An arginine on one of the target's helices is the most distinctive residue of this site: in the starting model it forms a salt bridge with the binder, hydrogen-bonds to its backbone and lies against its nonpolar side chains. The target is a dihydroneopterin aldolase/epimerase domain-containing protein from Betaproteobacteria, and the binder is a 75-residue minibinder that meets it with four strands and a helix. All the structures and binding outcomes here are computed, and none has been measured.

Target sequence: MNATWTVRIERLETHLPVGIYAHEQDAQPVWVSLTATGEASAAPSSLSECFDYEPLCRWLTQEWPKSPHTPLLETRVNQVMAFIFGSDPRVRNVWVGLYKQRVSQQALAVGMERTSSRAEFEALRFQAAETSALLQTLTHHGETHASLAQ

Starting binder: GKEYAADVEYFEKDGKDIYSVVLIRKVNGRLAPVWALVEVTDDGAKVVESFGMDDEEKKIALALAKAYYKKRKAQ

Predicted starting complex, target first:
Amino acid sequence: MNATWTVRIERLETHLPVGIYAHEQDAQPVWVSLTATGEASAAPSSLSECFDYEPLCRWLTQEWPKSPHTPLLETRVNQVMAFIFGSDPRVRNVWVGLYKQRVSQQALAVGMERTSSRAEFEALRFQAAETSALLQTLTHHGETHASLAQ
Amino acid sequence: GKEYAADVEYFEKDGKDIYSVVLIRKVNGRLAPVWALVEVTDDGAKVVESFGMDDEEKKIALALAKAYYKKRKAQ
Repeated sequence: MNATWTVRIERLETHLPVGIYAHEQDAQPVWVSLTATGEASAAPSSLSECFDYEPLCRWLTQEWPKSPHTPLLETRVNQVMAFIFGSDPRVRNVWVGLYKQRVSQQALAVGMERTSSRAEFEALRFQAAETSALLQTLTHHGETHASLAQ
Repeated sequence: GKEYAADVEYFEKDGKDIYSVVLIRKVNGRLAPVWALVEVTDDGAKVVESFGMDDEEKKIALALAKAYYKKRKAQ
């Protein structure tokens, strides 16, 4: 009963304000490649029982590019993973690659990739003691002076 | 209730101190990313751009940015 399905997006082009350099404050072309893997039904009856990739593609090309600048590609990877895991509870594992185009004359693209299970992603994001403790203080008491030294 | 994870990053834009605050919202097991850019000075903080945040989340972004600003200045 543990058959799996895989949805793959290869080299989807989008435009993102991302990076640490001054010229990167404006949107730049970025390729997105990803694999989302989930568990299949024990008795599948239709193709609609697979992950629907259309909302993901629309978000990556139409909504995500409107979001504010982030300095690190790692933060953008976190965003994509959160969106994918949040879109369908059947998704168990995600691989994401984000690549800036034409950063080097010797490379077609330069970027980063990460793979994560749902459990690993949630543990890493919601278990980080320093940020989590600050957020708990802020959301429970509305405090704006919580220490960052945590 | 709502649960959050955060990524807070500093950068300079046009001579200003800007904090990129990305929250991952978790509600009933569902995740969603939301964003703000916050400008901080010694006189206060303001949200200069946001994506998907409600008013409470903007308050969280302001508080996080101010906390990170204070930590950065103490170094």

Mutations are always in the binder, and each mutant is built on and compared with the running best, which at first is the starting design.

I24D is predicted to make the binder bind the target far worse. I24, on strand 2, sits among the target's A82, F121, R125 and F126, and with aspartate there the model finds no reliable placement for the binder. Burying a carboxylate in this largely nonpolar patch probably costs more than the nearby arginine can repay. I24 stays.

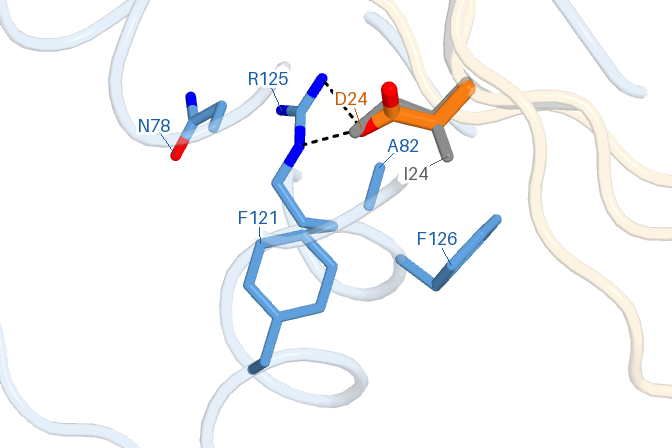
I24D with target residues A82, F121, R125 and F126, showing the old side chain in gray, the new one in orange and the target's residues in blue. Each close-up shows one of several predicted models, with close polar atoms joined by dashes; the discussion ignores those that don't recur across predictions.

With L37A, the binder is expected to bind the target more readily. Leucine and alanine at this strand 3 position both touch the target's P68, so the extra bulk seems unnecessary. Elsewhere, binder D7 gains contact with target T75, while binder Y4, L31 and E49 lose theirs with target L135, A82 and P68, respectively. These shifts don't clearly explain the gain. L37A joins the running best.

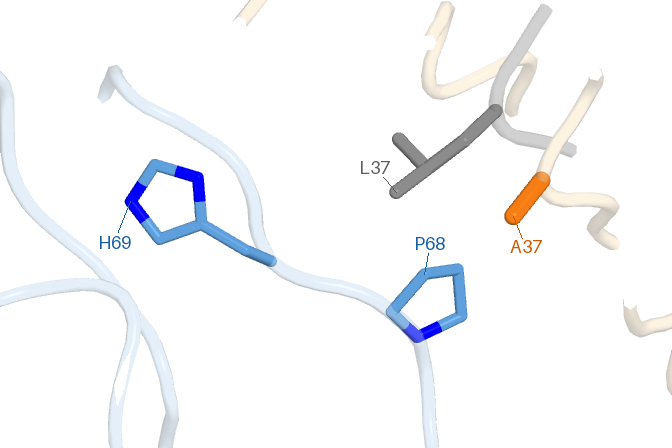
L37A beside the target's P68 and H69.

Introduce D7N and what you get is a steep decline in predicted binding. On strand 1, D7 touches the target's T75, hydrogen-bonds to its N78 and forms the salt bridge with its R125. The mutant has no dependable bound arrangement. Asparagine keeps the size and can still hydrogen-bond, so the missing negative charge is the likely cause, and D7 is retained.

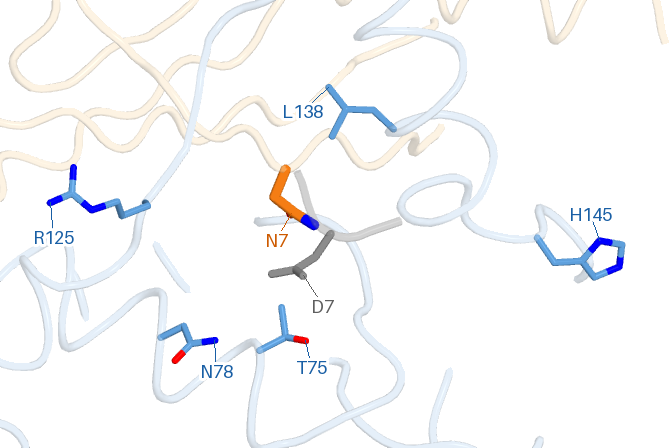
D7N with the target's T75, N78 and R125.

Against the running best, E12T is predicted to give a much poorer binder. E12, on strand 1, hydrogen-bonds to the target's Q25 through its backbone. Threonine could in principle do the same, so the contacts don't explain why the model can no longer settle on a complex. The mutation is dropped.

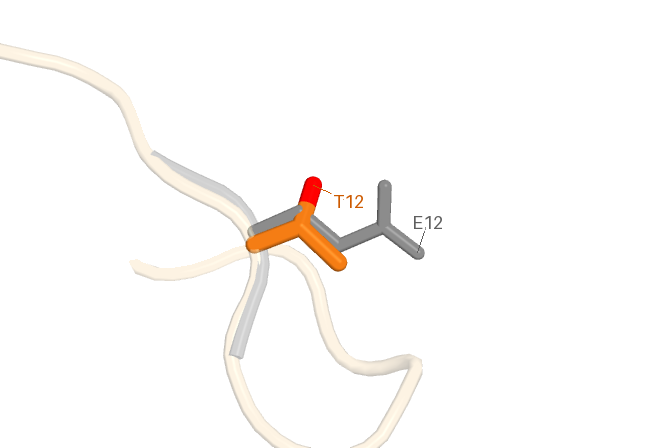
E12T laid onto the earlier design's pose, with no target residue close enough to draw.

The model suggests that E3R/R30Q leaves affinity for the target far lower than before. E3 on strand 1 rests against the target's F126, and R30 on strand 3 hydrogen-bonds to the backbone of its G86. With one charge reversed and the other removed, the binder's position becomes uncertain. Either mutation or both could be responsible, and neither is kept.

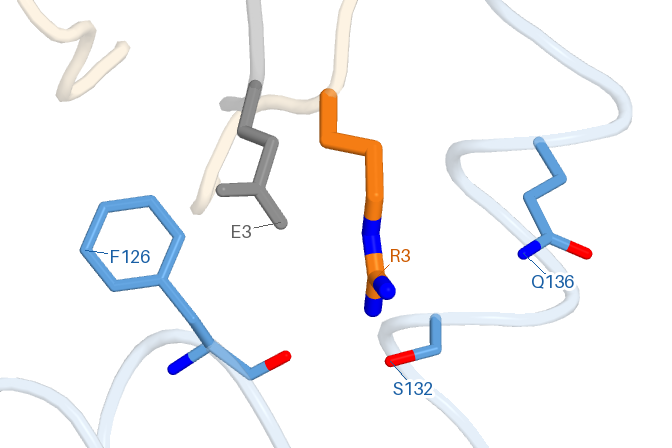
E3R laid onto the earlier design's pose, near the target's F126, S132 and Q136.

K26I makes the design bind much worse in the prediction. This strand 2 lysine pairs its charged tip with the target's E122 and also lies against its F126. Isoleucine offers hydrocarbon but cannot form the salt bridge, which may be why no trustworthy complex emerges. K26 remains.

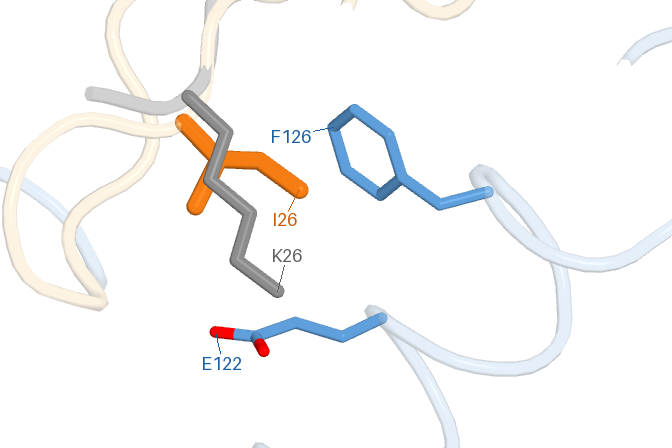
K26I on the earlier design's pose, with the target's E122 and F126.

Carrying P33G, the binder is predicted to bind far less readily. The proline ring on strand 3 fits against Q79, A82 and F83 on a target helix, and the glycine mutant cannot be placed with confidence. Glycine removes that ring and loosens the backbone, either of which could hurt. The running best keeps P33.

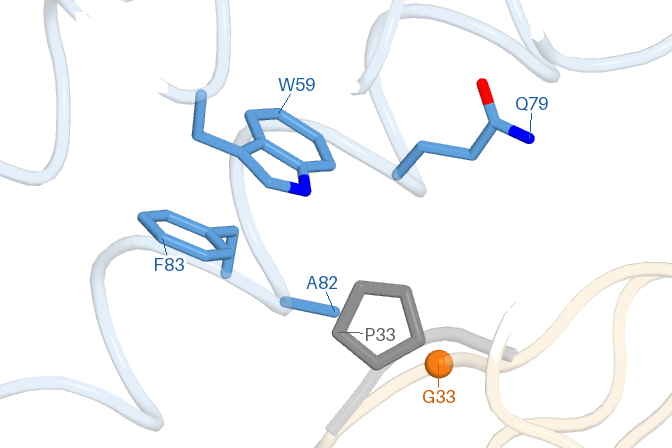
P33G on the earlier design's pose, facing the target's W59, Q79, A82 and F83.

Put in F11L and the result is a large drop in computed binding. F11, on strand 1, spans the target's Q25, H69 and P71, whereas leucine reaches only H69. Binder E9 also loses its hydrogen bond to the backbone of target L72. New contacts from binder Y4 to target T139 and binder L64 to target L134 apparently don't compensate. A broad, flat ring seems to suit this surface, and leucine is not carried forward.

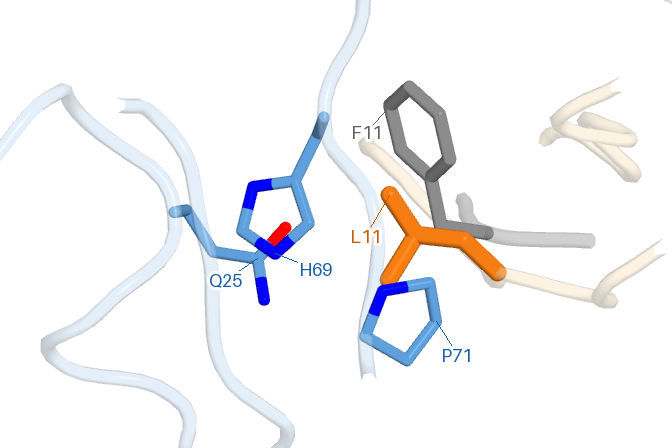
F11L with the target's Q25, H69 and P71.

Compared with the running best, P33T is predicted to be a far poorer binder. In place of proline's contacts with the target's Q79, A82 and F83, there is again no well-defined interface. Threonine has bulk that glycine lacks, so the two results together suggest a need for proline's particular shape or backbone restraint. P33 stays.

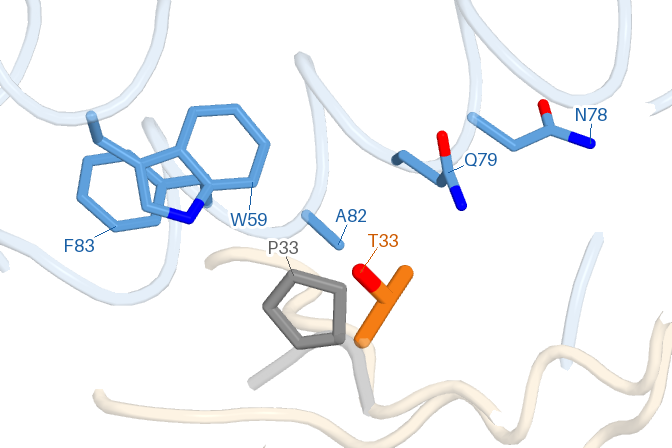
P33T on the earlier design's pose, near the target's W59, Q79, A82 and F83.

According to the model, L31V leaves affinity much lower than before. L31 extends from strand 3 to the target's F121 and F126, and with valine the docking is unresolved. Valine is still nonpolar, but it is shorter and branches nearer the backbone, so it probably fits those rings less well. Leucine is retained.

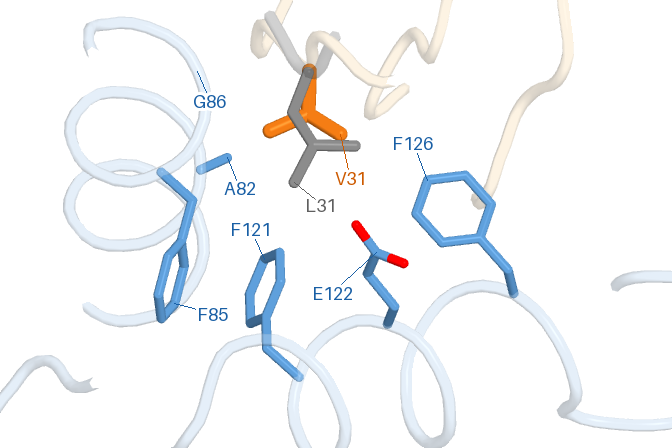
L31V with the target's A82, F85, F121 and F126.

F11Y/F51K is predicted to make the binder bind the target better. Y11 keeps the ring contacts with the target's Q25, H69 and P71. On strand 4, F51 touches the target's S67, while K51 instead forms a salt bridge with its E63. Binder A6 also gains a backbone hydrogen bond to target R125, and binder S20 and E49 pick up target T70 and P68. The new charge pair is a plausible contributor, but neither mutation is tested alone, so the credit can't be divided. Both enter the running best alongside L37A.

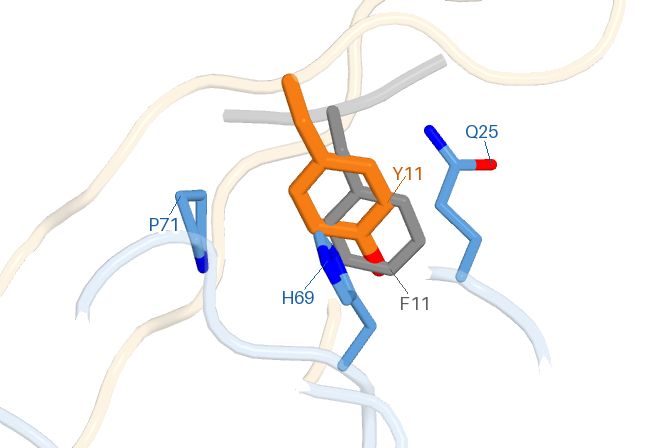
F11Y with the target's Q25, H69 and P71.

With L31P/K71R, the binder is expected to bind much less readily. L31 lies against the target's F121 and F126, while K71, on the binder's helix, has no consistent partner in the running best. The mutant yields no convincing complex. Proline could distort strand 3 as well as lose leucine's reach, which would fit the L31V result, though K71R can't be cleared. Both are discarded.

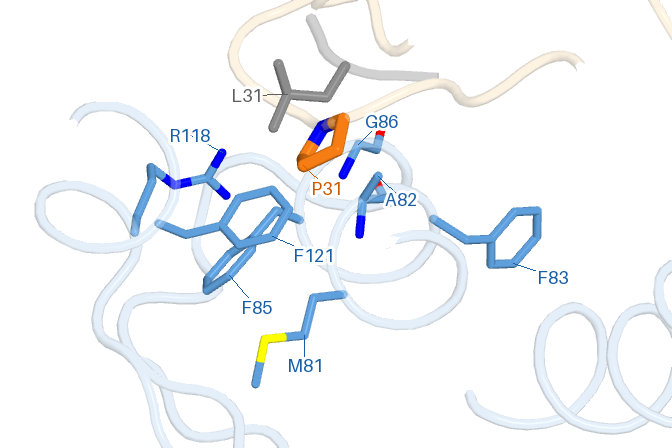
L31P on the earlier design's pose, near the target's A82, F85, G86 and F121.

Introduce R30Y and predicted binding falls sharply. The binder's R30 hydrogen-bonds to the backbone of the target's G86, which tyrosine only grazes. A long, flexible hydrogen-bond donor probably reaches that backbone more easily than a stiff ring can. R30 stays.

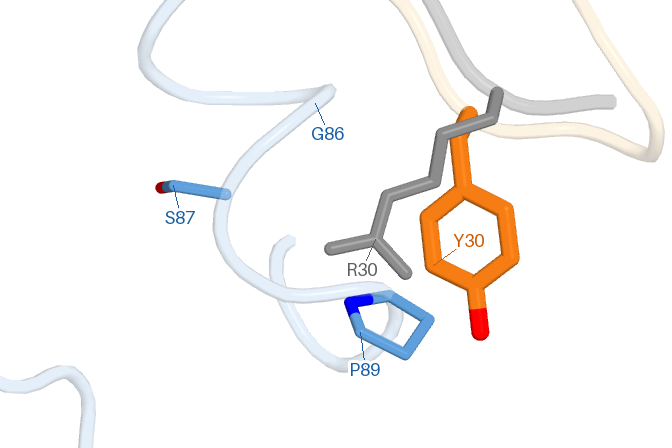
R30Y beside the target's G86, S87 and P89.

Set against the running best, A5M is modelled as a much poorer binder. The methyl group of A5, on strand 1, tucks against the target's R125 and F126. With methionine the binder finds no clear seat, most likely because there is too little room for a long side chain. Alanine is kept.

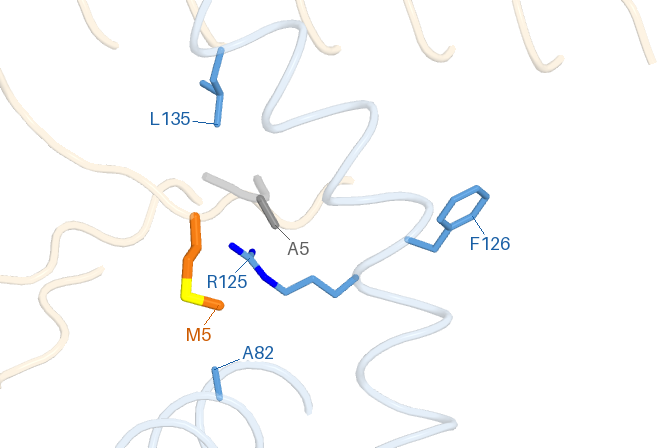
A5M with the target's A82, R125, F126 and L135.

The model suggests that W35S leaves affinity higher than before. W35, on strand 3, contacts the target's W59, S67 and P68, whereas serine just brushes its S67, P68 and Q79. Binder S20 also loses target T70. In exchange, binder P33 reaches target W59, and binder K51 settles against target E63 and K66. Removing the bulky ring may let its neighbours fit more closely. W35S is added to the running best.

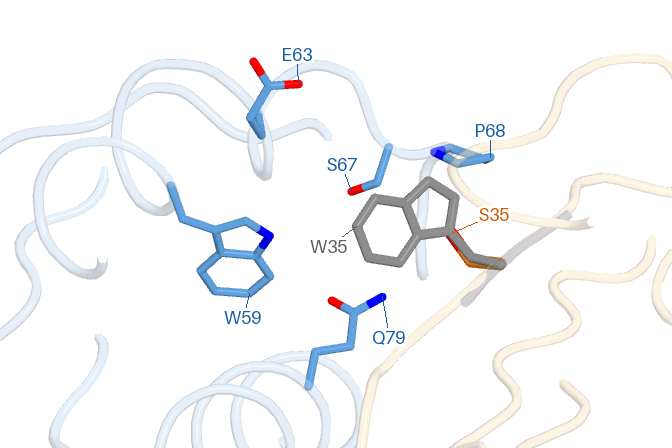
W35S with the target's W59, E63, S67, P68 and Q79.

E9D makes the design bind about the same in the prediction. Either acid at this strand 1 position touches the target's P71 and L72 and hydrogen-bonds to its T75. The shorter aspartate gives up the hydrogen bond to the backbone of target L72, which suggests that bond is dispensable here. With no clear gain, E9 stays.

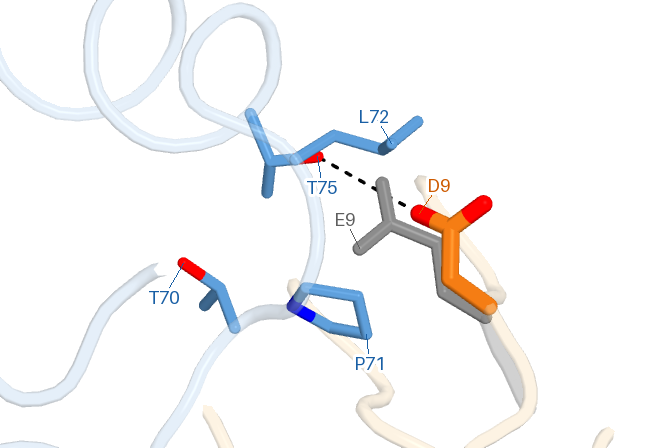
E9D with the target's T70, P71, L72 and T75.

Given V22E/T41D, the binder is expected to bind much as before. V22, on strand 2, touches the target's T75 and Q79. Glutamate keeps the T75 contact, adds target T70 and hydrogen-bonds to target Q79. Binder position 41, on strand 3, makes no lasting contact with either residue in place. Binder S35 gains target P68, but binder S20 loses its hydrogen bond to the backbone of target H69. The gains and losses may cancel, and neither mutation is kept.

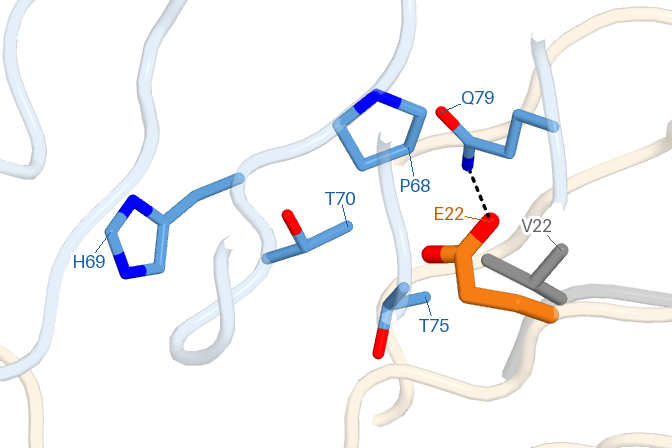
V22E with the target's H69, T70, T75 and Q79.

The best design overall is the start plus F11Y/W35S/L37A/F51K. It is predicted to bind far better than the start, and its interface is modelled with confidence.

Final binder: GKEYAADVEYYEKDGKDIYSVVLIRKVNGRLAPVSAAVEVTDDGAKVVESKGMDDEEKKIALALAKAYYKKRKAQ

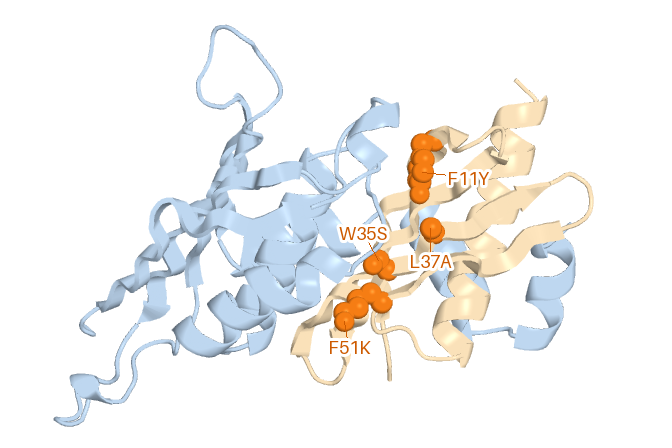
The whole final complex, with the target in pale blue, the binder in pale orange and the side chains that differ from the start as orange spheres.

For this target, the predictions favor a closely fitted nonpolar core: a small A5, a hydrophobic I24 and a full-length L31 on the binder, covering the patch formed by the target's A82, F121, R125 and F126. Next to it, they favor binder P33 against target W59, Q79, A82 and F83. Around that core they prefer complementary charges, with binder D7 facing target R125 and binder K26 facing target E122, and they prefer arginine to tyrosine at binder position 30.

Toward the target's loop, the predictions favor an aromatic ring at binder position 11 and small side chains at 35 and 37, near target P68. Binder K51 opposite target E63 also fits, though its predicted benefit is seen only together with F11Y. Binder position 9 tolerates a shorter acid, and 22 tolerates glutamate, at least alongside T41D.

The changes they disfavor in the binder are a charge at 24, bulk at 5, a shorter side chain at 31, loss of the ring at 11 or 33, and loss of the charge at 7 or 26. E12T and the E3R/R30Q pair are disfavored too, for reasons the contacts leave open.